Designing a minibinder for prefoldin subunit alpha

The target is prefoldin subunit alpha from a Hadesarchaea archaeon.

Target sequence: MKEEEKLRDVLAQIESYRGLSRLLQQQIAELTAVRSEFSMTLNFLMEMEKMKEGDQILTPVGSGSFIKAKIDSTNVVLVSVGANVVVEKTPKEAREILESRIKEIDETLKTLRENLDKVDERLRSLTPEAEKLMRESRRGT

Starting binder, 83 residues: MSRLLRLAKAFEEVSKSPGYTWEDAKLDLAFMIIERAKALKDVLDNPDAPDADERYRDWLEAVAIARRTFDRAREAYEASQRQ

Backbone model:
Amino acid sequence: MKEEEKLRDVLAQIESYRGLSRLLQQQIAELTAVRSEFSMTLNFLMEMEKMKEGDQILTPVGSGSFIKAKIDSTNVVLVSVGANVVVEKTPKEAREILESRIKEIDETLKTLRENLDKVDERLRSLTPEAEKLMRESRRGT
Amino acid sequence: MSRLLRLAKAFEEVSKSPGYTWEDAKLDLAFMIIERAKALKDVLDNPDAPDADERYRDWLEAVAIARRTFDRAREAYEASQRQ
């Protein structure tokens, strides 16, 4: 019947939007985690400006283990720019890159939240329609 | 093919290069999430555009490519830590 087709279509849309909502929440969490890493790196670079050659640092090697290392240079930082490319930068230039990346992440998090709100609004509008159609289908049996 | 889908495929091919690191993978993921957010916003804001369905399908495919690219890099990194 036409009413059964409409119900199936509305339920499929609901399921699609629920999947999208979960995906957007996951993307917000993932980008927030990257932002945190950039913030910690930014803090390290700010502390590095107070260091000099030969100062000792602890370098993580994984699983909660560290090695002692000495600063080779305070004027050069190696920065990954993605796609298997690493470039030399001053600490100031590296900080500017990280600050720009954090700003872009913050703008994107706003966009993701706006997208999520729109998806959730569409879900809220579809749910009563599905419930109505389900009640009408049972009554017309 | 949309720009987003071309970018996803390009990042996937680069991820197969020797010397590709876990740090590269995290940067590439962040970049792809940024581009995916912009593309989805355009689809959501323009639902009646004649190519809206195609753009959404391309978006879904780009998400899938980016996810498997990142998962592969994570698995490789974790394997290297066990040696």

Every structure and every verdict on binding here comes from computation, and none from experiment.

The starting design is the first reference, and the first mutation is L27→I. This leucine, on the binder's second helix, packs against the target's F38, S80, V81 and G82. The prediction rates the two designs about level, so the reference stands. Isoleucine loses V81 but keeps the rest, which suggests that the patch accepts a differently branched hydrophobic side chain.

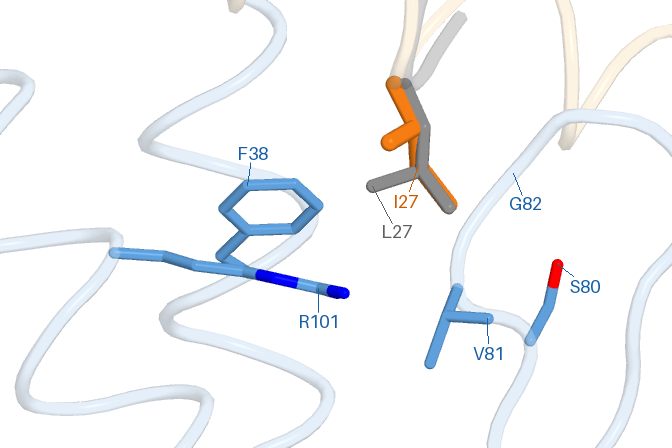
L27→I beside the target's F38, S80, V81, G82 and R101, with the old side chain in gray, the new one in orange and target residues in blue. Here and below, any dashes link polar atoms that lie close in one sampled model; the description keeps to bonds found in a majority of the models.

Next come D24→T, K26→L and D45→W, all on helix 2. D24 hydrogen-bonds to the target's S80, while K26 and D45 form salt bridges with its E37 and K118. The calculation has no real preference, and the reference stays. T24 rests on the target's G82, A83 and N84, L26 grazes its V34, and W45 lies against its E114, N115 and K118. New packing may be making up for the lost polar contacts.

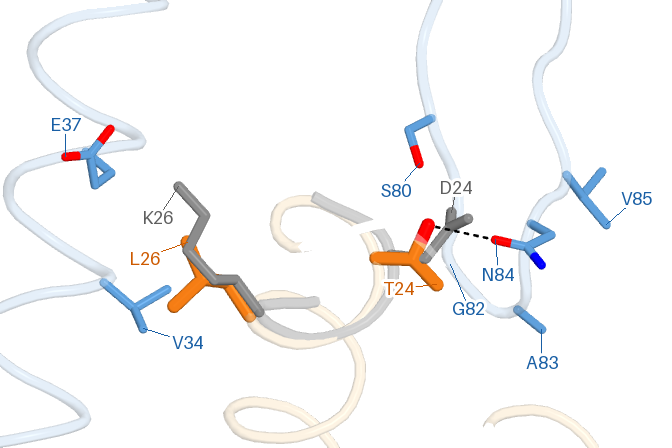
D24→T and K26→L near the target's V34, E37, S80 and G82 through V85.

R67→M changes a helix 3 arginine that forms a salt bridge with the target's E30. It is a predicted loss and is dropped. Methionine is long and flexible but uncharged, and it only brushes E30. The likely cost is that, in this design, the glutamate is left without a good polar partner.

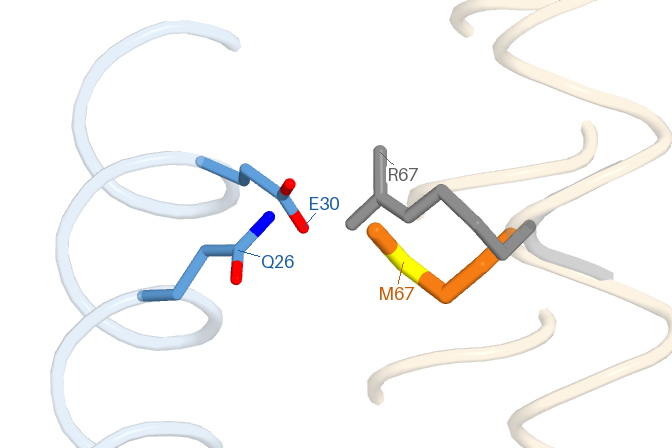
R67→M with the target's Q26 and E30.

G19→H adds a side chain in the loop before helix 2, where the glycine just reaches the target's N84. The computed result hardly moves, and glycine stays. Histidine is equally marginal against N84, probably because the position lies at the rim of the interface. The binder's D28 also loses its hydrogen bond to the target's A83 backbone, at no evident cost.

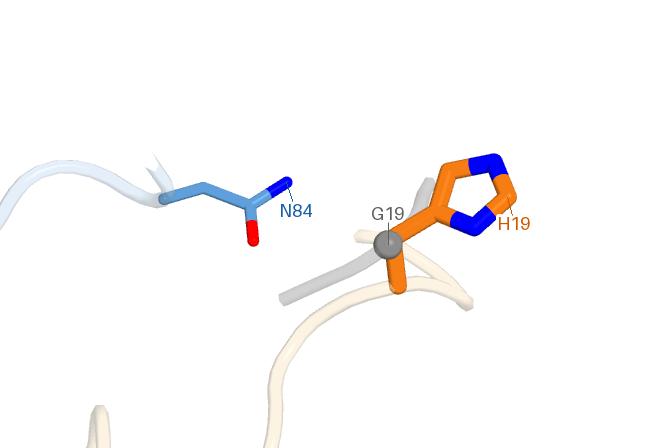
G19→H next to the target's N84.

In A37→F, the original helix 2 alanine packs on the target's L112 and hydrogen-bonds through its backbone to the target's N115. The calculation strongly disfavors this variant, and it is discarded. No reliable bound arrangement emerges, so there are no new contacts to read. The alanine probably sits where the two proteins approach too closely to admit an aromatic ring.

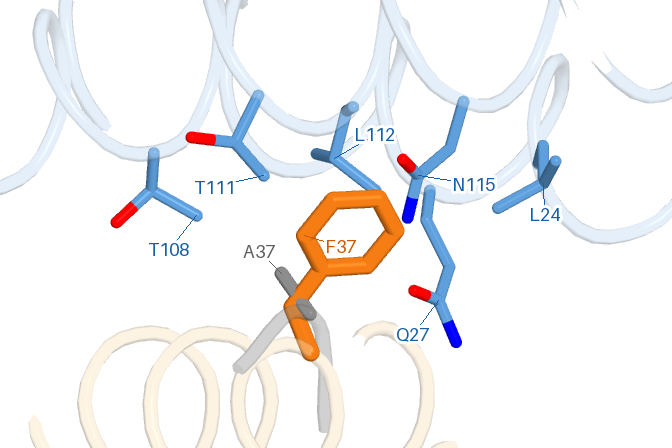
A37→F among the target's L24, Q27, T108, T111, L112 and N115.

Y56→L replaces a helix 3 tyrosine that lightly touches the target's S16 and L20. Variant and reference are roughly tied in the prediction, so tyrosine remains. The shorter leucine makes no lasting contact with the target, suggesting that the ring contributes little in this design.

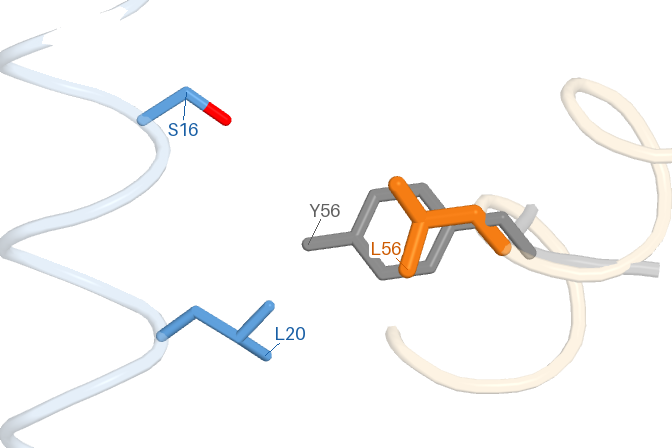
Y56→L near the target's S16 and L20.

The next variant combines P18→E, L27→N and P47→E. The backbone of P18 hydrogen-bonds to the target's N84, L27 covers the patch around its F38, and P47 sits in a loop with no regular target contact. The set comes out behind in the prediction and is not kept. E47 gains a salt bridge with the target's R122, but E18 and N27 both disengage, and the binder's V14 and D24 lose their contacts too. A polar amide on a hydrophobic patch is a plausible cause, though it is not tested alone.

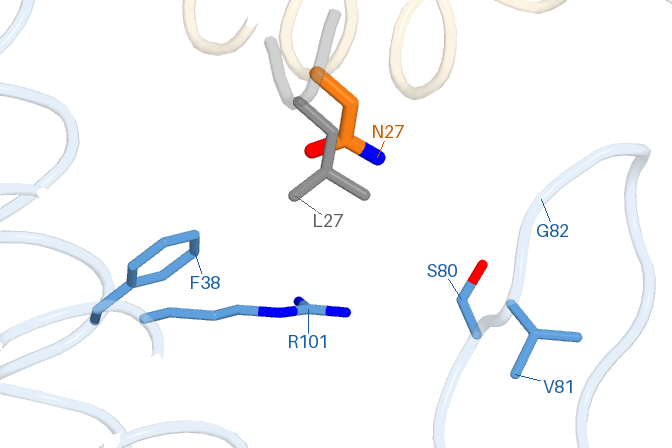
L27→N with the target's F38, S80, V81, G82 and R101.

V14→T puts a hydroxyl in place of one methyl group on a helix 1 valine that rests against the target's A83. Predicted binding is essentially unchanged, and valine stays. Threonine, similar in shape, still packs on A83. The binder's D24, L27 and D28 lose contacts with the target's S80, G82 and A83, so the details of this edge appear forgiving.

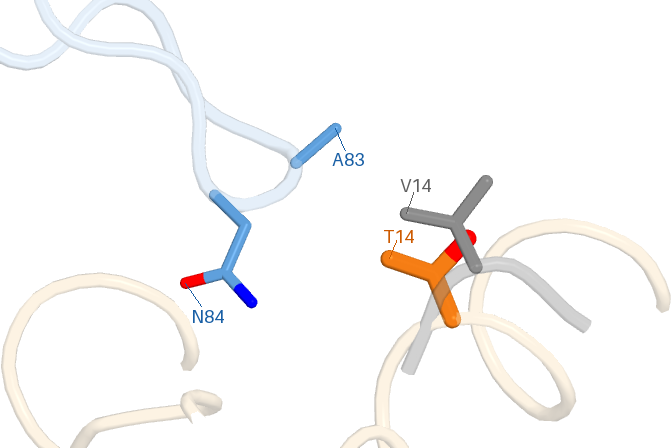
V14→T beside the target's A83 and N84.

L29→H alters a helix 2 leucine in glancing contact with the target's E30. The calculation favors it, and this variant becomes the reference. Histidine both packs against E30 and hydrogen-bonds to it, and elsewhere the binder's K38 gains a salt bridge with the target's E104. The gain probably comes from offering a carboxylate a hydrogen-bond donor, which leucine's side chain cannot supply.

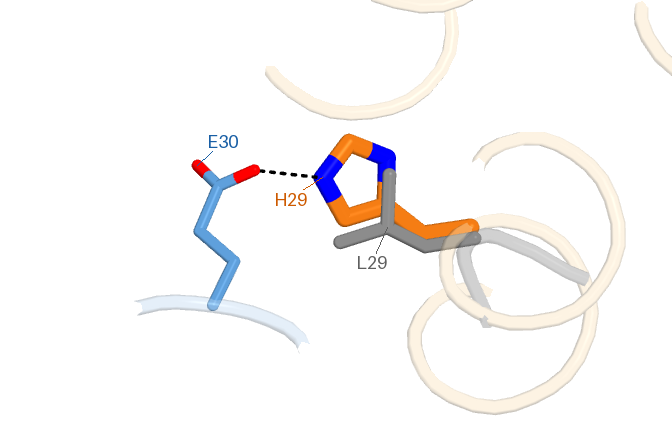
L29→H with the target's E30.

With H29 in place, K26→P, A37→S and Y56→I are tried together. K26 pairs with the target's E37, A37 fits against its L112 and N115, and Y56 skims its S16 and L20. A large predicted loss rules out the set. The binder shifts position, bringing helix 1 against the target's L58 and F66. P26 and S37 make only faint contacts, while I56 packs on the target's Y17 and L20. Proline may distort helix 2, and serine may suit the tight hydrophobic site poorly, but their effects cannot be separated.

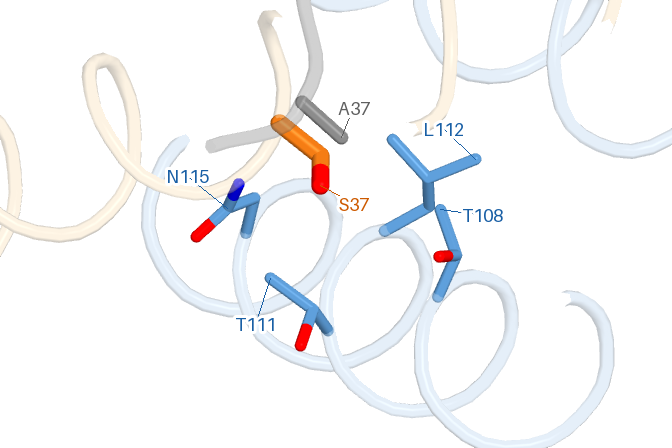
A37→S among the target's T108, T111, L112 and N115.

V14→I slightly enlarges the side chain that meets the target's A83. The prediction is about even, leaving the reference as it is. Isoleucine packs on the same alanine and finds no other partner. Valine, threonine and isoleucine thus all seem adequate for this modest contact.

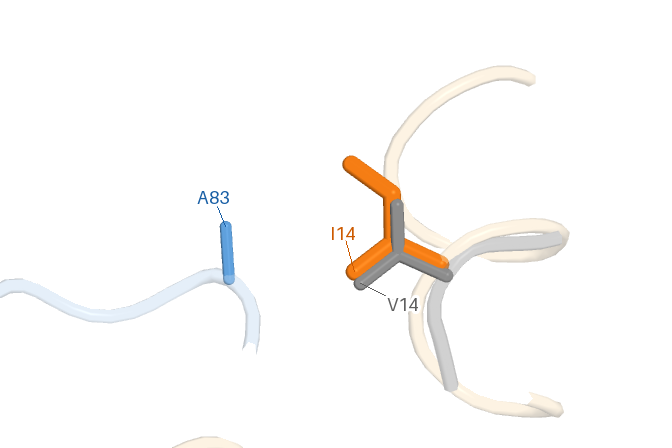
V14→I against the target's A83.

Y20→R, E23→H and R67→I arrive as a group. The loop residue Y20 grazes the target's N84, E23 lies near its like-charged E37, and R67 bridges to its E30. The calculation sees little difference, and none is adopted. R20 and H23 touch the target only lightly, and I67 loses hold of it. Giving up the arginine was costly before, so something may compensate here: H29 is now available to partner E30, and the repulsion at position 23 is gone.

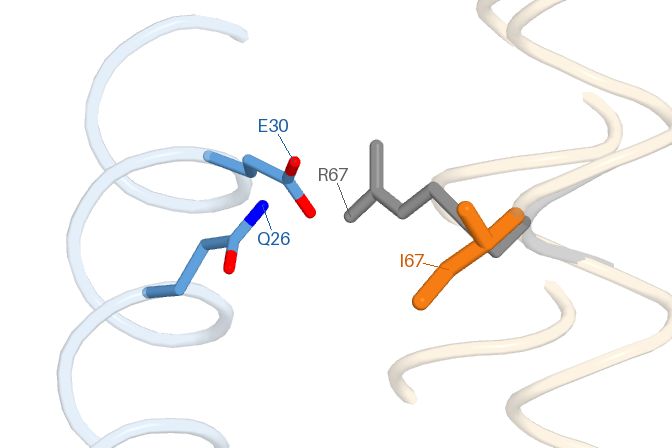
R67→I with the target's Q26 and E30.

Another variant carries E23→R, A30→V and L44→P on helix 2. E23 is close to the target's E37, and A30 packs on its V34. L44 packs on its N115 and K118, with a backbone hydrogen bond to its R122. This combination is disfavored by the calculation and set aside. R23 finds no stable partner, V30 adds the target's L31, and P44 trades the leucine's contacts for a backbone hydrogen bond to the target's Y17. The binder's L27, A37 and L40 also lose contacts. A proline disturbing the helix could explain such scattered changes, although any of the mutations may contribute.

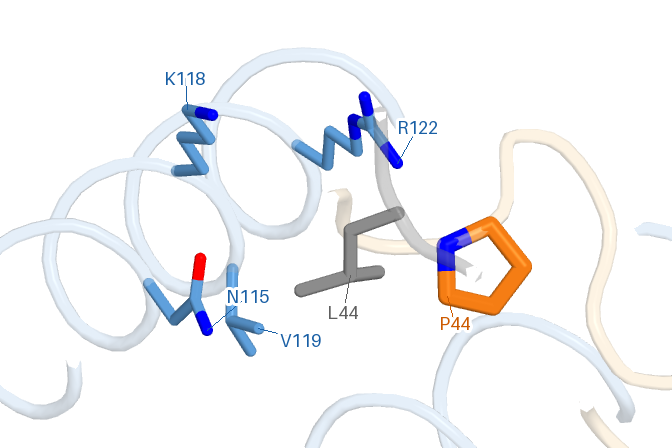
L44→P near the target's N115, K118, V119 and R122.

L27→D, L40→W and D45→Y span much of helix 2. L27 sits on the target's F38 patch, L40 packs on its L24 and N115, and D45 pairs with its K118. The variant falls far behind in the prediction and is rejected. The modelled complex is too uncertain to assign contacts. A charge on the hydrophobic patch and crowding at position 40 are both plausible causes. Tyrosine is less suspect, since an earlier variant tolerated tryptophan at 45.

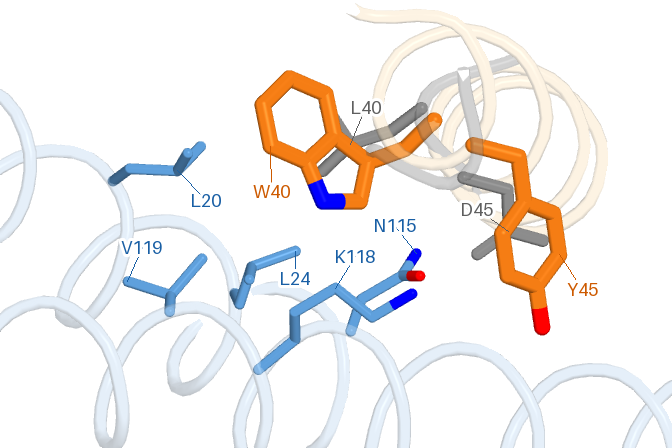
L40→W and D45→Y, overlaid on the reference's pose, with the target's L20, L24, N115, K118 and V119.

R55→K swaps one positive side chain for another at a helix 3 position with no persistent target contact. There is no appreciable predicted change, so arginine stays. Lysine does not engage the target either, as expected for a conservative substitution away from the interface.

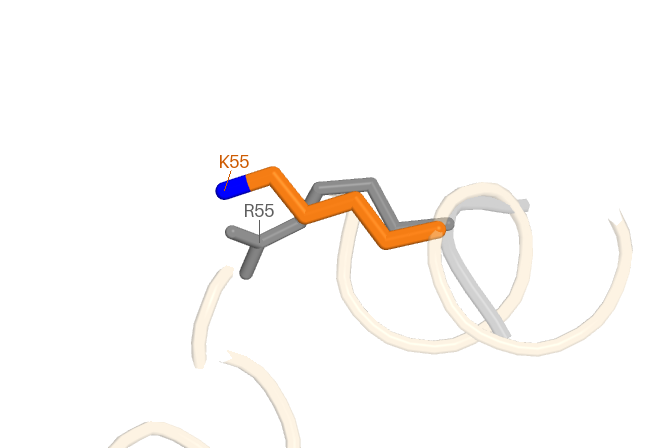
R55→K, with no target residue near enough to be drawn.

G19→S returns to the loop glycine on the fringe of the target's N84. The calculation calls it about a draw, and the reference holds. Serine hydrogen-bonds to N84, but the binder's neighboring P18 loses its backbone bond to that residue. One bond apparently just replaces the other.

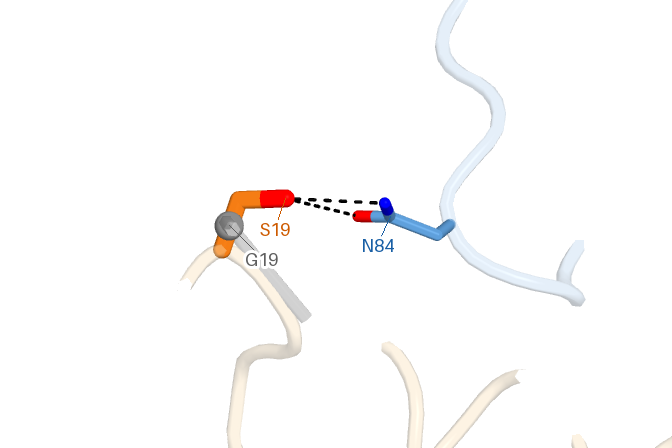
G19→S beside the target's N84.

The next set is R36→L, P50→E and W59→F. R36, on helix 2, brushes the target's Q27, the loop residue P50 makes no regular contact, and W59, on helix 3, packs on the target's L20 and L23. The result is a predicted gain, and all three join H29 in the new reference. L36 still only brushes Q27, E50 stays clear of the target, and F59 meets the same leucines. The binder's R67 adds packing on the target's Q26, while P18, D24 and L27 shed some contacts. These changes do not clearly explain the gain, and no single mutation can take the credit.

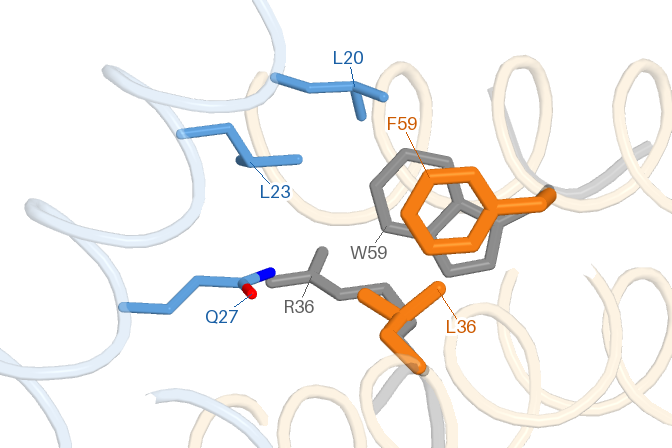
W59→F and R36→L with the target's L20, L23 and Q27.

F31→Y, L36→R and L44→A follow, all on helix 2. F31 lightly touches the target's V81, G82 and R101, L36 grazes its Q27, and L44 engages its N115, K118 and R122. The predicted loss is large, and the reference is retained. Y31 only skims R101, R36 packs on Q27 and bridges to the target's E30, and A44 keeps just N115. The binder also shifts, separating its K26 and L27 from the target's E37 and F38. Earlier references carried R36, so the shortened side chain at 44 or the added hydroxyl at 31 seems a likelier cause.

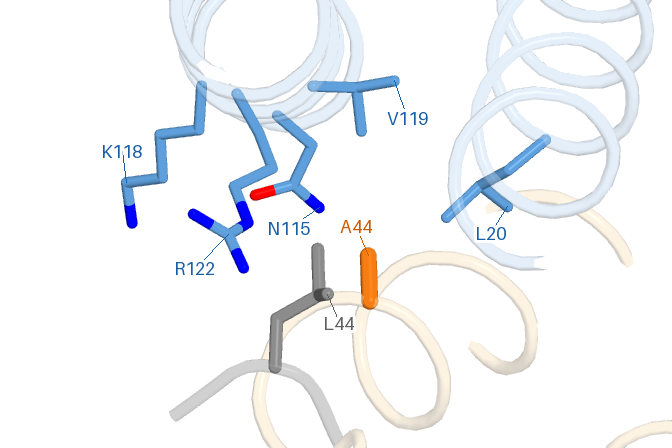
L44→A near the target's L20, N115, K118, V119 and R122.

L27→K, A30→F and F70→I are made together. L27 now packs on the target's F38 and S80, A30 rests on its V34, and F70, on helix 3, just reaches its E30. The variant comes out behind in the prediction and is not taken forward. K27 keeps only a slight touch on the target's V81, and I70 has no steady partner. F30 packs on the target's L31, E104 and I105, while the binder's K26 loses its salt bridge. Charge at 27 and bulk at 30 may each unsettle this end of the helix.

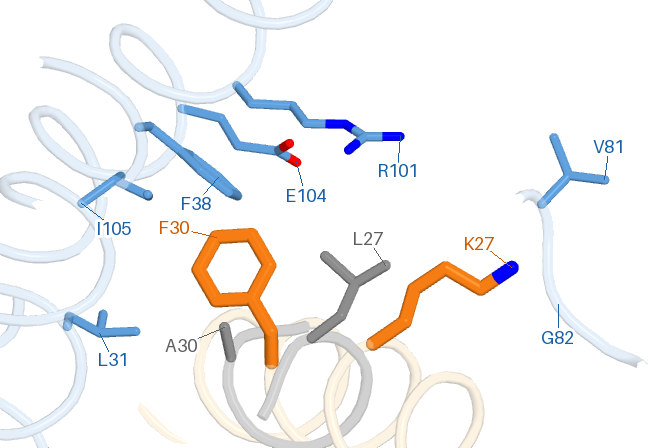
L27→K and A30→F among the target's L31, F38, V81, G82, R101, E104 and I105.

The best design overall carries L29→H, R36→L, P50→E and W59→F. It comes out far ahead of the start in the prediction, and its interface is modelled with confidence.

Final sequence: MSRLLRLAKAFEEVSKSPGYTWEDAKLDHAFMIIELAKALKDVLDNPDAEDADERYRDFLEAVAIARRTFDRAREAYEASQRQ

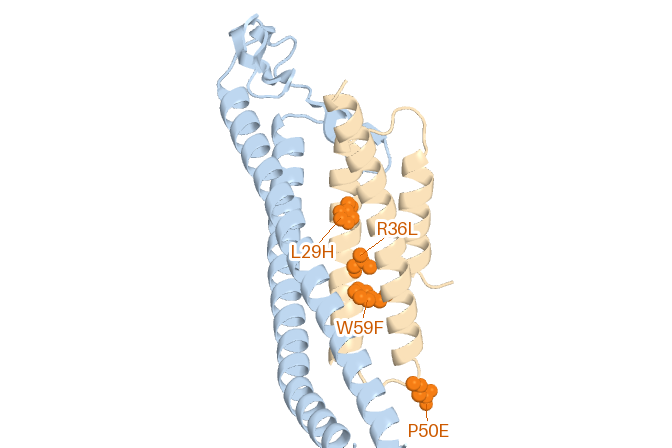
The whole final complex, with the target in pale blue, the binder in pale orange and side chains that differ from the start as orange spheres.

For this target, the predictions favor an unbroken helix 2 with a mostly hydrophobic face. The binder's position 27 suits leucine or isoleucine against the target's F38. The binder's I33 packs on the target's Q27 and L31, and I34 on its E104 and T108. Positions 30 and 37 appear best left as alanine, facing the target's V34 and L112. Leucines at 40 and 44 cover the area around the target's N115, and the binder's F59 and V63 extend the packing to the target's L20 and L23.

Among polar contacts, the calculations favor a partner for the target's E30. The binder's R67 supplies a salt bridge, and histidine at 29 gives a predicted gain on its own, although its hydrogen bond is not among the final model's steady contacts. The salt bridges from the binder's K26 and D45 seem more replaceable, and positions 14, 19 and 55 tolerate the substitutions tried.

The clearest thing to avoid is a bulky ring at binder position 37. On weaker evidence, from combined mutations, the predictions also disfavor polar or charged residues at 27, prolines within helix 2, larger side chains at 30 and 40, and shortening L44.